The starting design is a 126-residue nanobody against a TrkA family potassium uptake protein from a Dehalococcoidia bacterium, possibly a single domain of it. It lies against a mostly helical surface, using all three CDRs and part of its framework. Every structure and binding effect described here is computed, not measured.

Target: MVLTDRPILGPKHILIVGSGELGATTAKALVDQGNTVHVLDRTPGAFDRLPSGAVEEQRIIPVVGDGTSHDDLVRAGIREVDVFMSTMRNDSDNILSAQVAKHEFNVDVVVCRVDDPDLQSMYEELGLITIGATSLLVEVAVQTATA

Starting design: QVQLVESGGGLVQPGGSLRLSCAASGSNFRVRLSGWYRQAPGKQRELVAHIFYSGQILYADSVKGRFTISRDNAKNTVYLQMNSLKPEDTAVYYCNEIRGDDDDDDGEGGASYESWGQGTQVTVSS

This is the structural model for those sequences.
Amino acid sequence: MVLTDRPILGPKHILIVGSGELGATTAKALVDQGNTVHVLDRTPGAFDRLPSGAVEEQRIIPVVGDGTSHDDLVRAGIREVDVFMSTMRNDSDNILSAQVAKHEFNVDVVVCRVDDPDLQSMYEELGLITIGATSLLVEVAVQTATA
Amino acid sequence: QVQLVESGGGLVQPGGSLRLSCAASGSNFRVRLSGWYRQAPGKQRELVAHIFYSGQILYADSVKGRFTISRDNAKNTVYLQMNSLKPEDTAVYYCNEIRGDDDDDDGEGGASYESWGQGTQVTVSS
């Protein structure tokens, strides 16, 4: 029997920085797949976007703090996670926290939101796994408009 | 609007040493991360060293024990001391900084920003 059979076995531990629309929606999707998710945000009100049942059942663990702070990342459990995602609004904050996660804490999978396409391209060349909400929306909009 | 200017590159024999400097100007914001990257011909740019605001330092495995990063906050300058240089160290070396305000009362998008220098060539050849 293999614990690595993903649909049934081997849930991941994930730290998401940012509980805005992207971060909270991603946290919900990951919890629905059976994962444990820590969500770090400076603003306690941002946690209102999180599904209350998952928070009450401790499947989503909200942590108040600064995602660019070493100490706050440790409090949020960065040493114990398999996956880190930075989803804040500011690209440089996301890059800073992702660099800390990847290089200081050696997290296995580090994903970094970078909305500026030029900046996204540069940091992908540097080996970061990036997601660009603007790039994805533009791609879909252009494809839809010219279909 | 931070300007980063690298200096100290050049041609050196294997086993030699160089000290790179990266001077920053035009910023009132506190440095959160200073680092050196390098790009050899035909290769991707790679991390060489970071020094975090916390004081924590990270080196790439390929340079560990030979290179030393340091920062002089009074001179607003980050250094890379490179000893025991090898032909494999030949590259353009870039400095990078992320700076930001430590005020937690956020403004939109203005908390942190990064800057890159234009690079300095290091060539290790006999």

Numbering runs sequentially along each chain, not by an antibody scheme. In CDR1, the binder's Arg32 hydrogen-bonds to target Thr68, and Arg32 and Leu33 rest against target Leu96. CDR2 covers the target's stretch from Gln99 to Glu104, while CDR3 reaches target Asn90, Ser92, Asp93, Leu96, Leu119 and Tyr123. Framework residues Tyr37, Arg45 and Trp116 gather around target Leu126. Each trial is compared with the baseline, the best design up to that point.

## Trial 1

The binder receives L33A/D104S, and the predicted outcome is a large decline in binding. Leu33 in CDR1 sits against target Leu96 and Gln99, whereas Asp104 in CDR3 has no lasting contact. The variant cannot be placed reliably on the target. Shrinking the leucine probably removes useful nonpolar surface, though the two swaps are not tested separately.

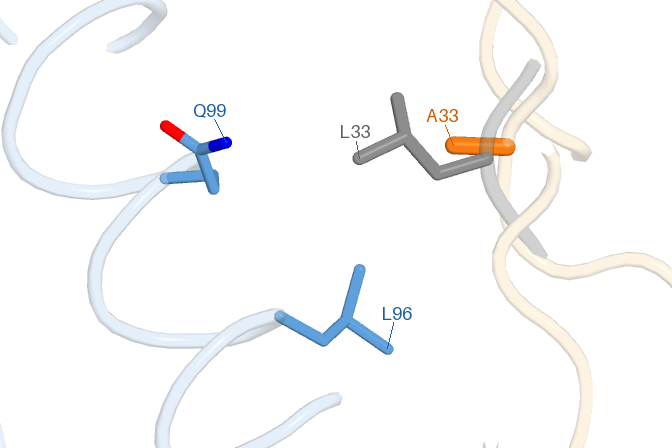
L33A laid onto the baseline pose by target Leu96 and Gln99, with the old side chain gray, the new one orange and target residues blue. Throughout, dashed lines are the polar contacts of just the one model drawn; a bond that most other predictions lack is treated as absent in the text.

## Trial 2

For L33D/F52K, the computed call is much worse. Both swaps put a charge where a nonpolar side chain meets the target: Leu33 at target Leu96 and Gln99, and CDR2's Phe52 at target Val100 and Glu104. No dependable pose emerges. The cost of burying charges is a plausible cause, even with Glu104 available to pair with the lysine.

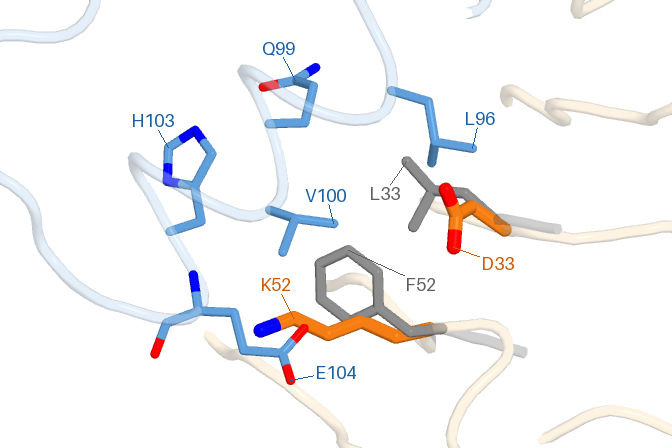
L33D/F52K laid onto the baseline pose, with target Leu96, Gln99, Val100, His103 and Glu104.

## Trial 3

As a variant of the baseline, Q56K/S112Q is predicted to bind far more weakly. Gln56 in CDR2 leans on target Glu104, and Ser112 in CDR3 hydrogen-bonds to target Asn90, Ser92 and Asp93 through its backbone or hydroxyl. The variant's placement is uncertain. Glutamine may be too long for that close polar site, but the lysine could also contribute.

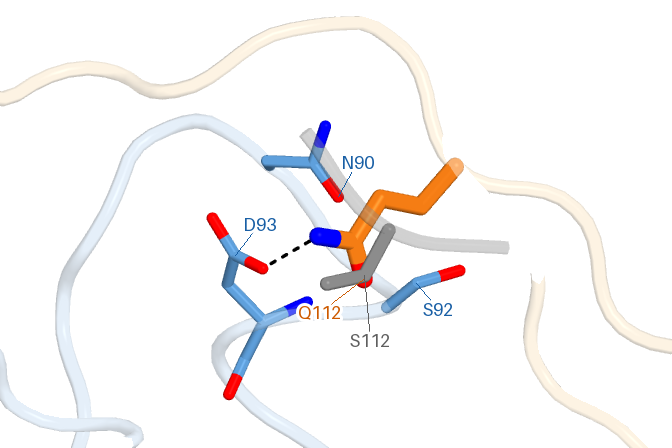
S112Q with target Asn90, Ser92 and Asp93.

## Trial 4

With A111Y/E114W in CDR3, binding is expected to decline. Ala111 only grazes target Asn90 and Asp93. Glu114 lies against target Leu119 and Tyr123, with its backbone hydrogen-bonded to target Ser92. The two large rings may crowd the loop, although no trustworthy pose is available to show it.

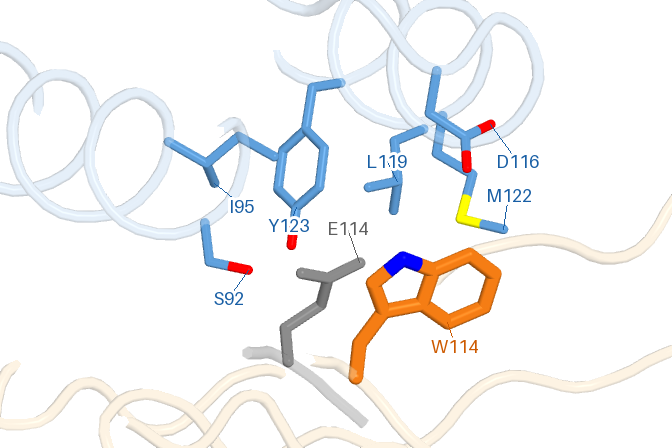
E114W with target Ser92, Ile95, Asp116, Leu119, Met122 and Tyr123.

## Trial 5

The modelled call on E108R/E114M is much better, and this becomes the baseline. Met114 keeps the backbone bond to target Ser92 and lies against target Ile95 and Tyr123. A flexible, uncharged chain plausibly suits this nonpolar patch better than a carboxylate does. Position 108, also in CDR3, makes no stable contact as either residue, though its charge reversal may still matter. Elsewhere, Phe52 gains contact with target Gln99, and Trp116 loses target Leu126.

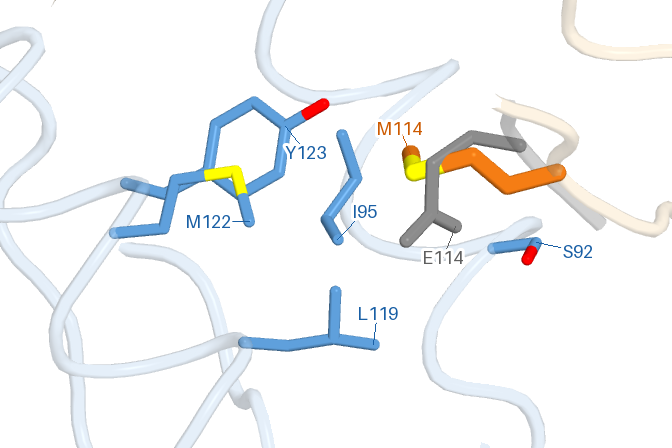
E114M with target Ser92, Ile95, Leu119, Met122 and Tyr123.

## Trial 6

Against the new baseline, R32I/Y113R is predicted to be a far weaker binder. Arg32 hydrogen-bonds to target Thr68 and touches target Leu96, while Tyr113 in CDR3 merely brushes target Ser92. The variant finds no convincing pose. Isoleucine cannot make those side-chain bonds and branches close to the backbone, but this pair alone does not show what is responsible.

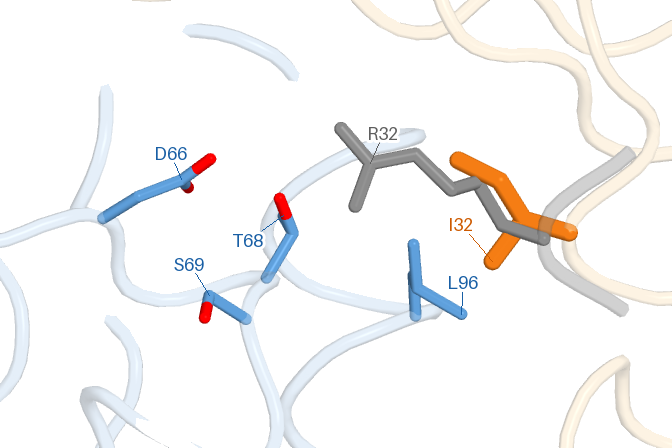
R32I with target Asp66, Thr68, Ser69 and Leu96.

## Trial 7

The swaps L58Q/G109E bring essentially no change in predicted binding, so the baseline stays. In CDR2, Gln58 keeps the leucine's contact with target His103 and adds a hydrogen bond to it. Glu109 in CDR3 comes near target Arg42 and Arg89 but hardly engages them. The new bond may only repay the cost of taking a polar group out of water.

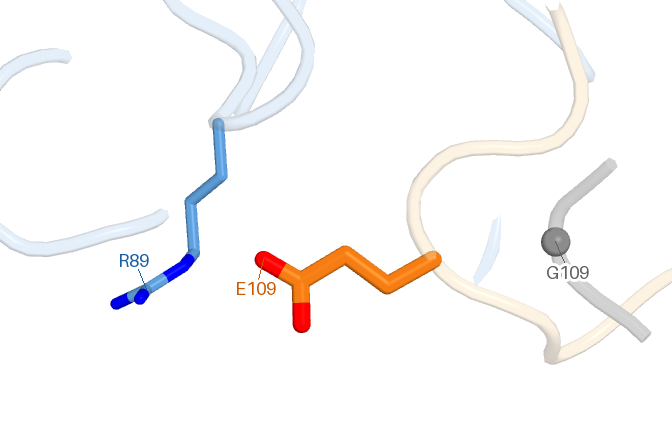
G109E near target Arg89, with the old binder laid onto the new pose.

## Trial 8

For F52H/S112Y, the computed call is worse. The binder adopts a different pose. His52 meets target Asp93 and Leu96, away from the phenylalanine's site on target Gln99, Val100 and His103. Tyr112 bonds to and rests against target Asn90, without the serine's bonds to Asp93. Either swap could drive the move, and the new contacts apparently do not make up for the old.

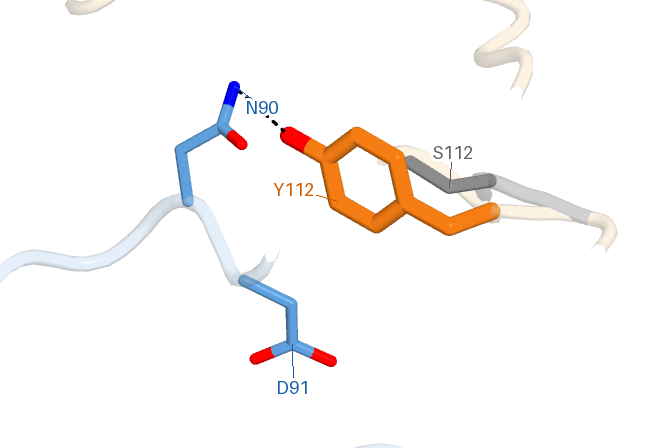
S112Y with target Asn90 and Asp91, the old binder laid onto the new pose.

## Trial 9

As a variant of the baseline, S54W/Y113K is expected to bind about equally well and is not kept. Position 54 in CDR2 trades a hydrogen bond to target Glu104 for ring contact with target His70, Val100 and Glu104, perhaps an even exchange. Lys113, like the tyrosine, only skims target Ser92. Its tolerance of a positive charge points suspicion in trial 6 toward Ile32.

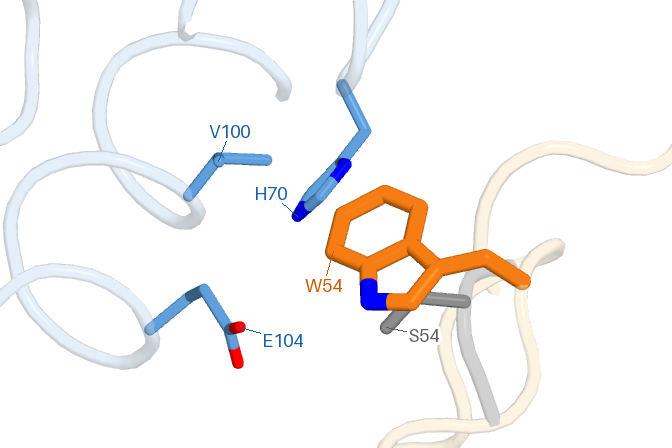
S54W with target His70, Val100 and Glu104.

## Trial 10

CDR2 receives Q56N/L58Y, and the predicted outcome is an improvement that is carried forward. The shorter Asn56 stays against target Glu104 and now hydrogen-bonds to it, while Tyr58 offers target His103 an aromatic ring. Either could help. Leu47, His50 and Ser54 also pick up contact with target His103, Gln99 and His70, respectively, suggesting a closer fit on this side. Arg32 loses its bond to the backbone of target Thr68.

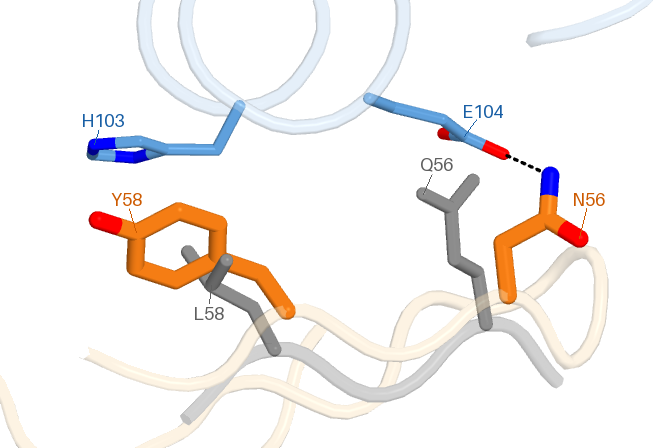
Q56N/L58Y with target His103 and Glu104.

## Trial 11

The modelled call on R32L/Y53S is better, making it the baseline. Leu32 keeps the contact with target Leu96 and gives up the bond to target Thr68. It also removes a positive charge close to target Arg42, which may relieve repulsion. Ser53 in CDR2 lightly touches target His70, where the tyrosine had no consistent partner. Ser112 trades some close packing for added hydrogen bonds to target Ser92 and the Asp93 backbone.

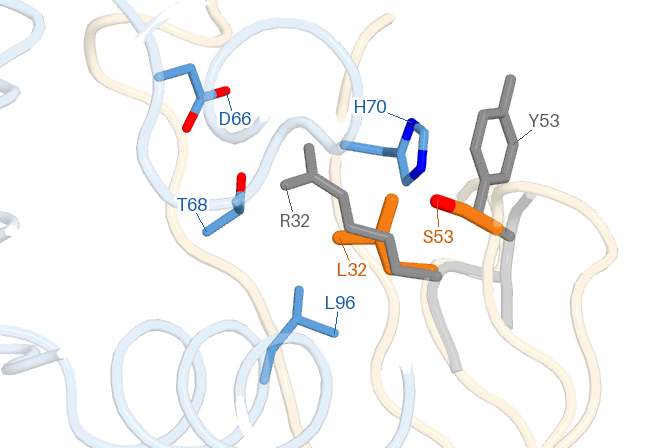
R32L/Y53S with target Asp66, Thr68, His70 and Leu96.

## Trial 12

Relative to this baseline, N96S/M114T is predicted to bind more weakly. At CDR3 position 96, both residues only graze target Tyr123. Thr114 hydrogen-bonds to target Ser92 but loses the methionine's contact with target Ile95 and Tyr123. Ser112 loses its own bond to Ser92, while Trp116 regains target Leu126. The uncovered nonpolar patch is the likeliest cost.

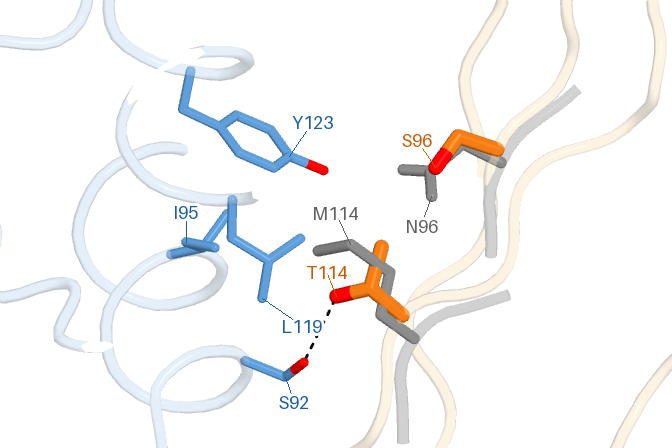
N96S/M114T with target Ser92, Ile95, Leu119 and Tyr123.

## Trial 13

With G107Y/A111G in CDR3, computed binding is about unchanged, and the baseline stands. Tyr107 loses the glycine's backbone bond to target Arg42 and finds no regular partner. Gly111, like the alanine, sits at the fringe of target Asn90 and Asp93. This part of the loop seems to contribute little.

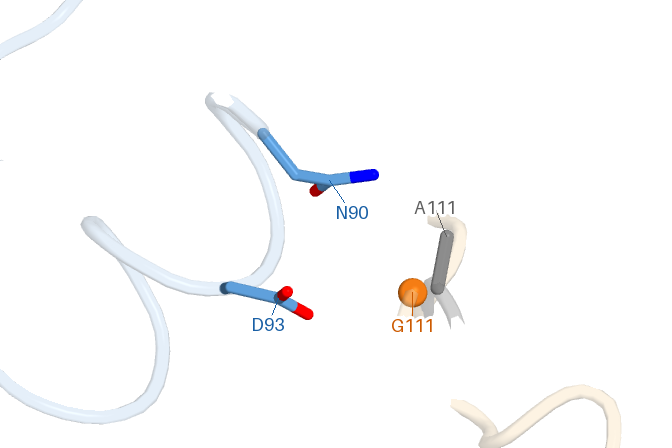
A111G with target Asn90 and Asp93.

## Trial 14

For L32I/G109L, the predicted call is much worse. Ile32 still touches target Leu96. Leu109 gains a backbone bond to target Arg42 and contact with target Asp66, where the glycine scarcely reached Arg42. These contacts do not explain the drop. Both variants with Ile32 fare badly, hinting that its branching fits poorly, although each carries a second swap.

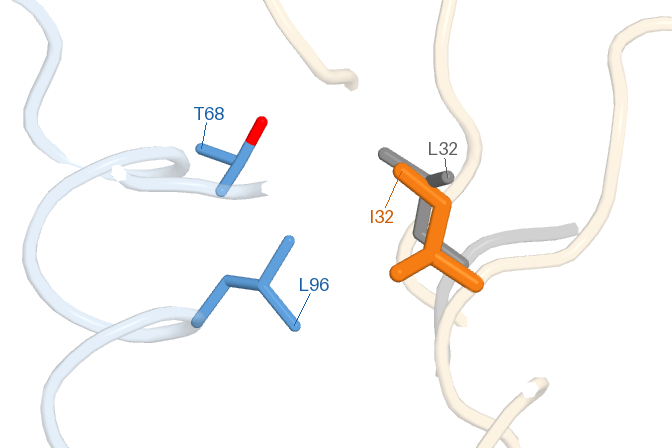
L32I with target Thr68 and Leu96.

## Trial 15

As a variant of the baseline, S53N/I98E is expected to be a far weaker binder. Ser53 is marginal to target His70, but Ile98 in CDR3 rests directly against target Leu96. The variant has no reliable placement. The glutamate is the likelier cause, since it would bring a negative charge against that leucine and near target Asp93.

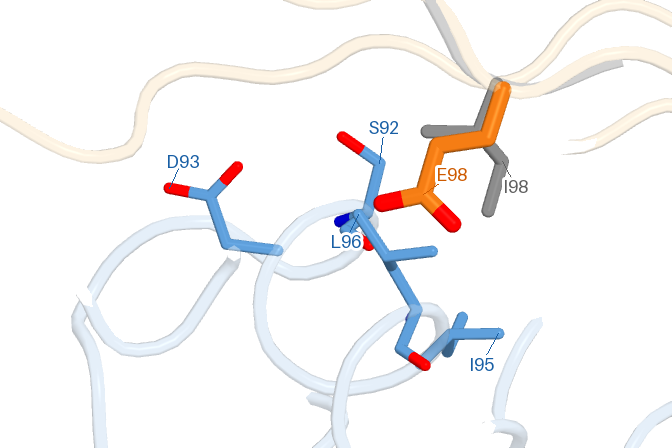
I98E laid onto the baseline pose, with target Ser92, Asp93, Ile95 and Leu96.

## Trial 16

The binder receives G107Y/S112T, with no real change in predicted binding, and the pair is not kept. Tyr107 again gives up the bond to target Arg42. Thr112 preserves the serine's hydrogen bonds to target Ser92 and Asp93 and adds close contact with Asp93 and target Thr68. The site appears to accept an extra methyl group when the hydroxyl remains.

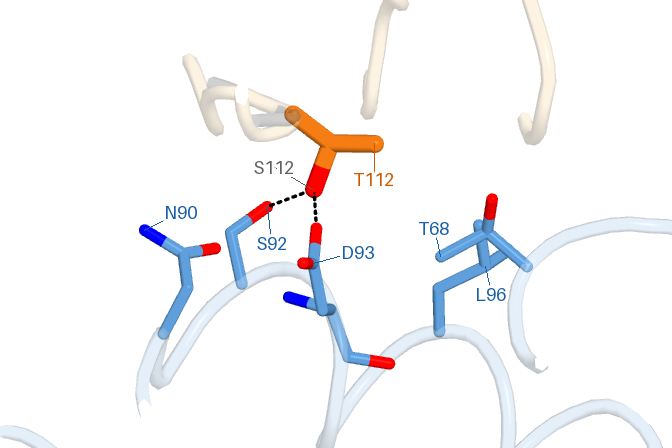
S112T with target Thr68, Asn90, Ser92, Asp93 and Leu96.

## The final design

The best design is the one from trial 11, carrying R32L/Y53S/Q56N/L58Y/E108R/E114M. It is predicted to bind far better than the start, and its interface is modelled with confidence.

Final design: QVQLVESGGGLVQPGGSLRLSCAASGSNFRVLLSGWYRQAPGKQRELVAHIFSSGNIYYADSVKGRFTISRDNAKNTVYLQMNSLKPEDTAVYYCNEIRGDDDDDDGRGGASYMSWGQGTQVTVSS

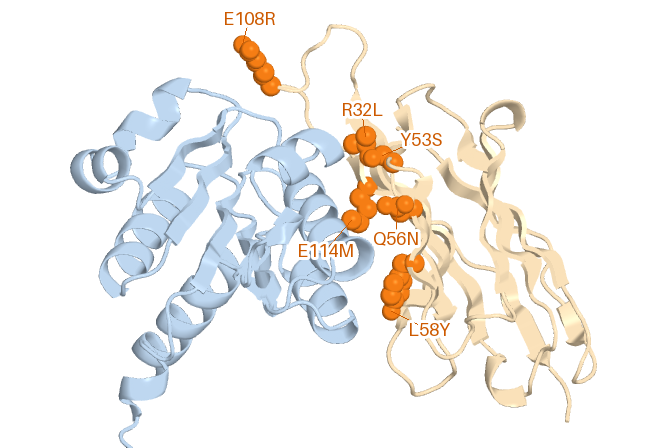
The final complex, with the target pale blue, the binder pale orange and side chains that differ from the start as orange spheres.

## What the target wants

The predictions favor nonpolar cover for the target's helical surface, though paired swaps make each position's share an inference. Target Leu96 is best met by the binder's Leu32, Leu33 and Ile98, and target Ile95 and Tyr123 by a flexible nonpolar chain such as Met114. Phe52 spans target Gln99 through Glu104, and Tyr58 sits against target His103. The unvaried framework adds Tyr37 and Arg45 at target Leu126, and Trp116 at target Met122.

At the polar edges, the predictions favor short hydrogen-bonding side chains: serine or threonine at binder position 112 for target Ser92 and Asp93, and Asn56 for target Glu104. Binder positions 54, 107 and 113 appear more tolerant.

They disfavor charges at binder positions 33, 52 and 98, alanine at 33, histidine at 52, isoleucine at 32, large residues at 112, and tryptophan or threonine at 114. A new hydrogen bond alone is no promise of stronger predicted binding, especially when it costs nonpolar contact.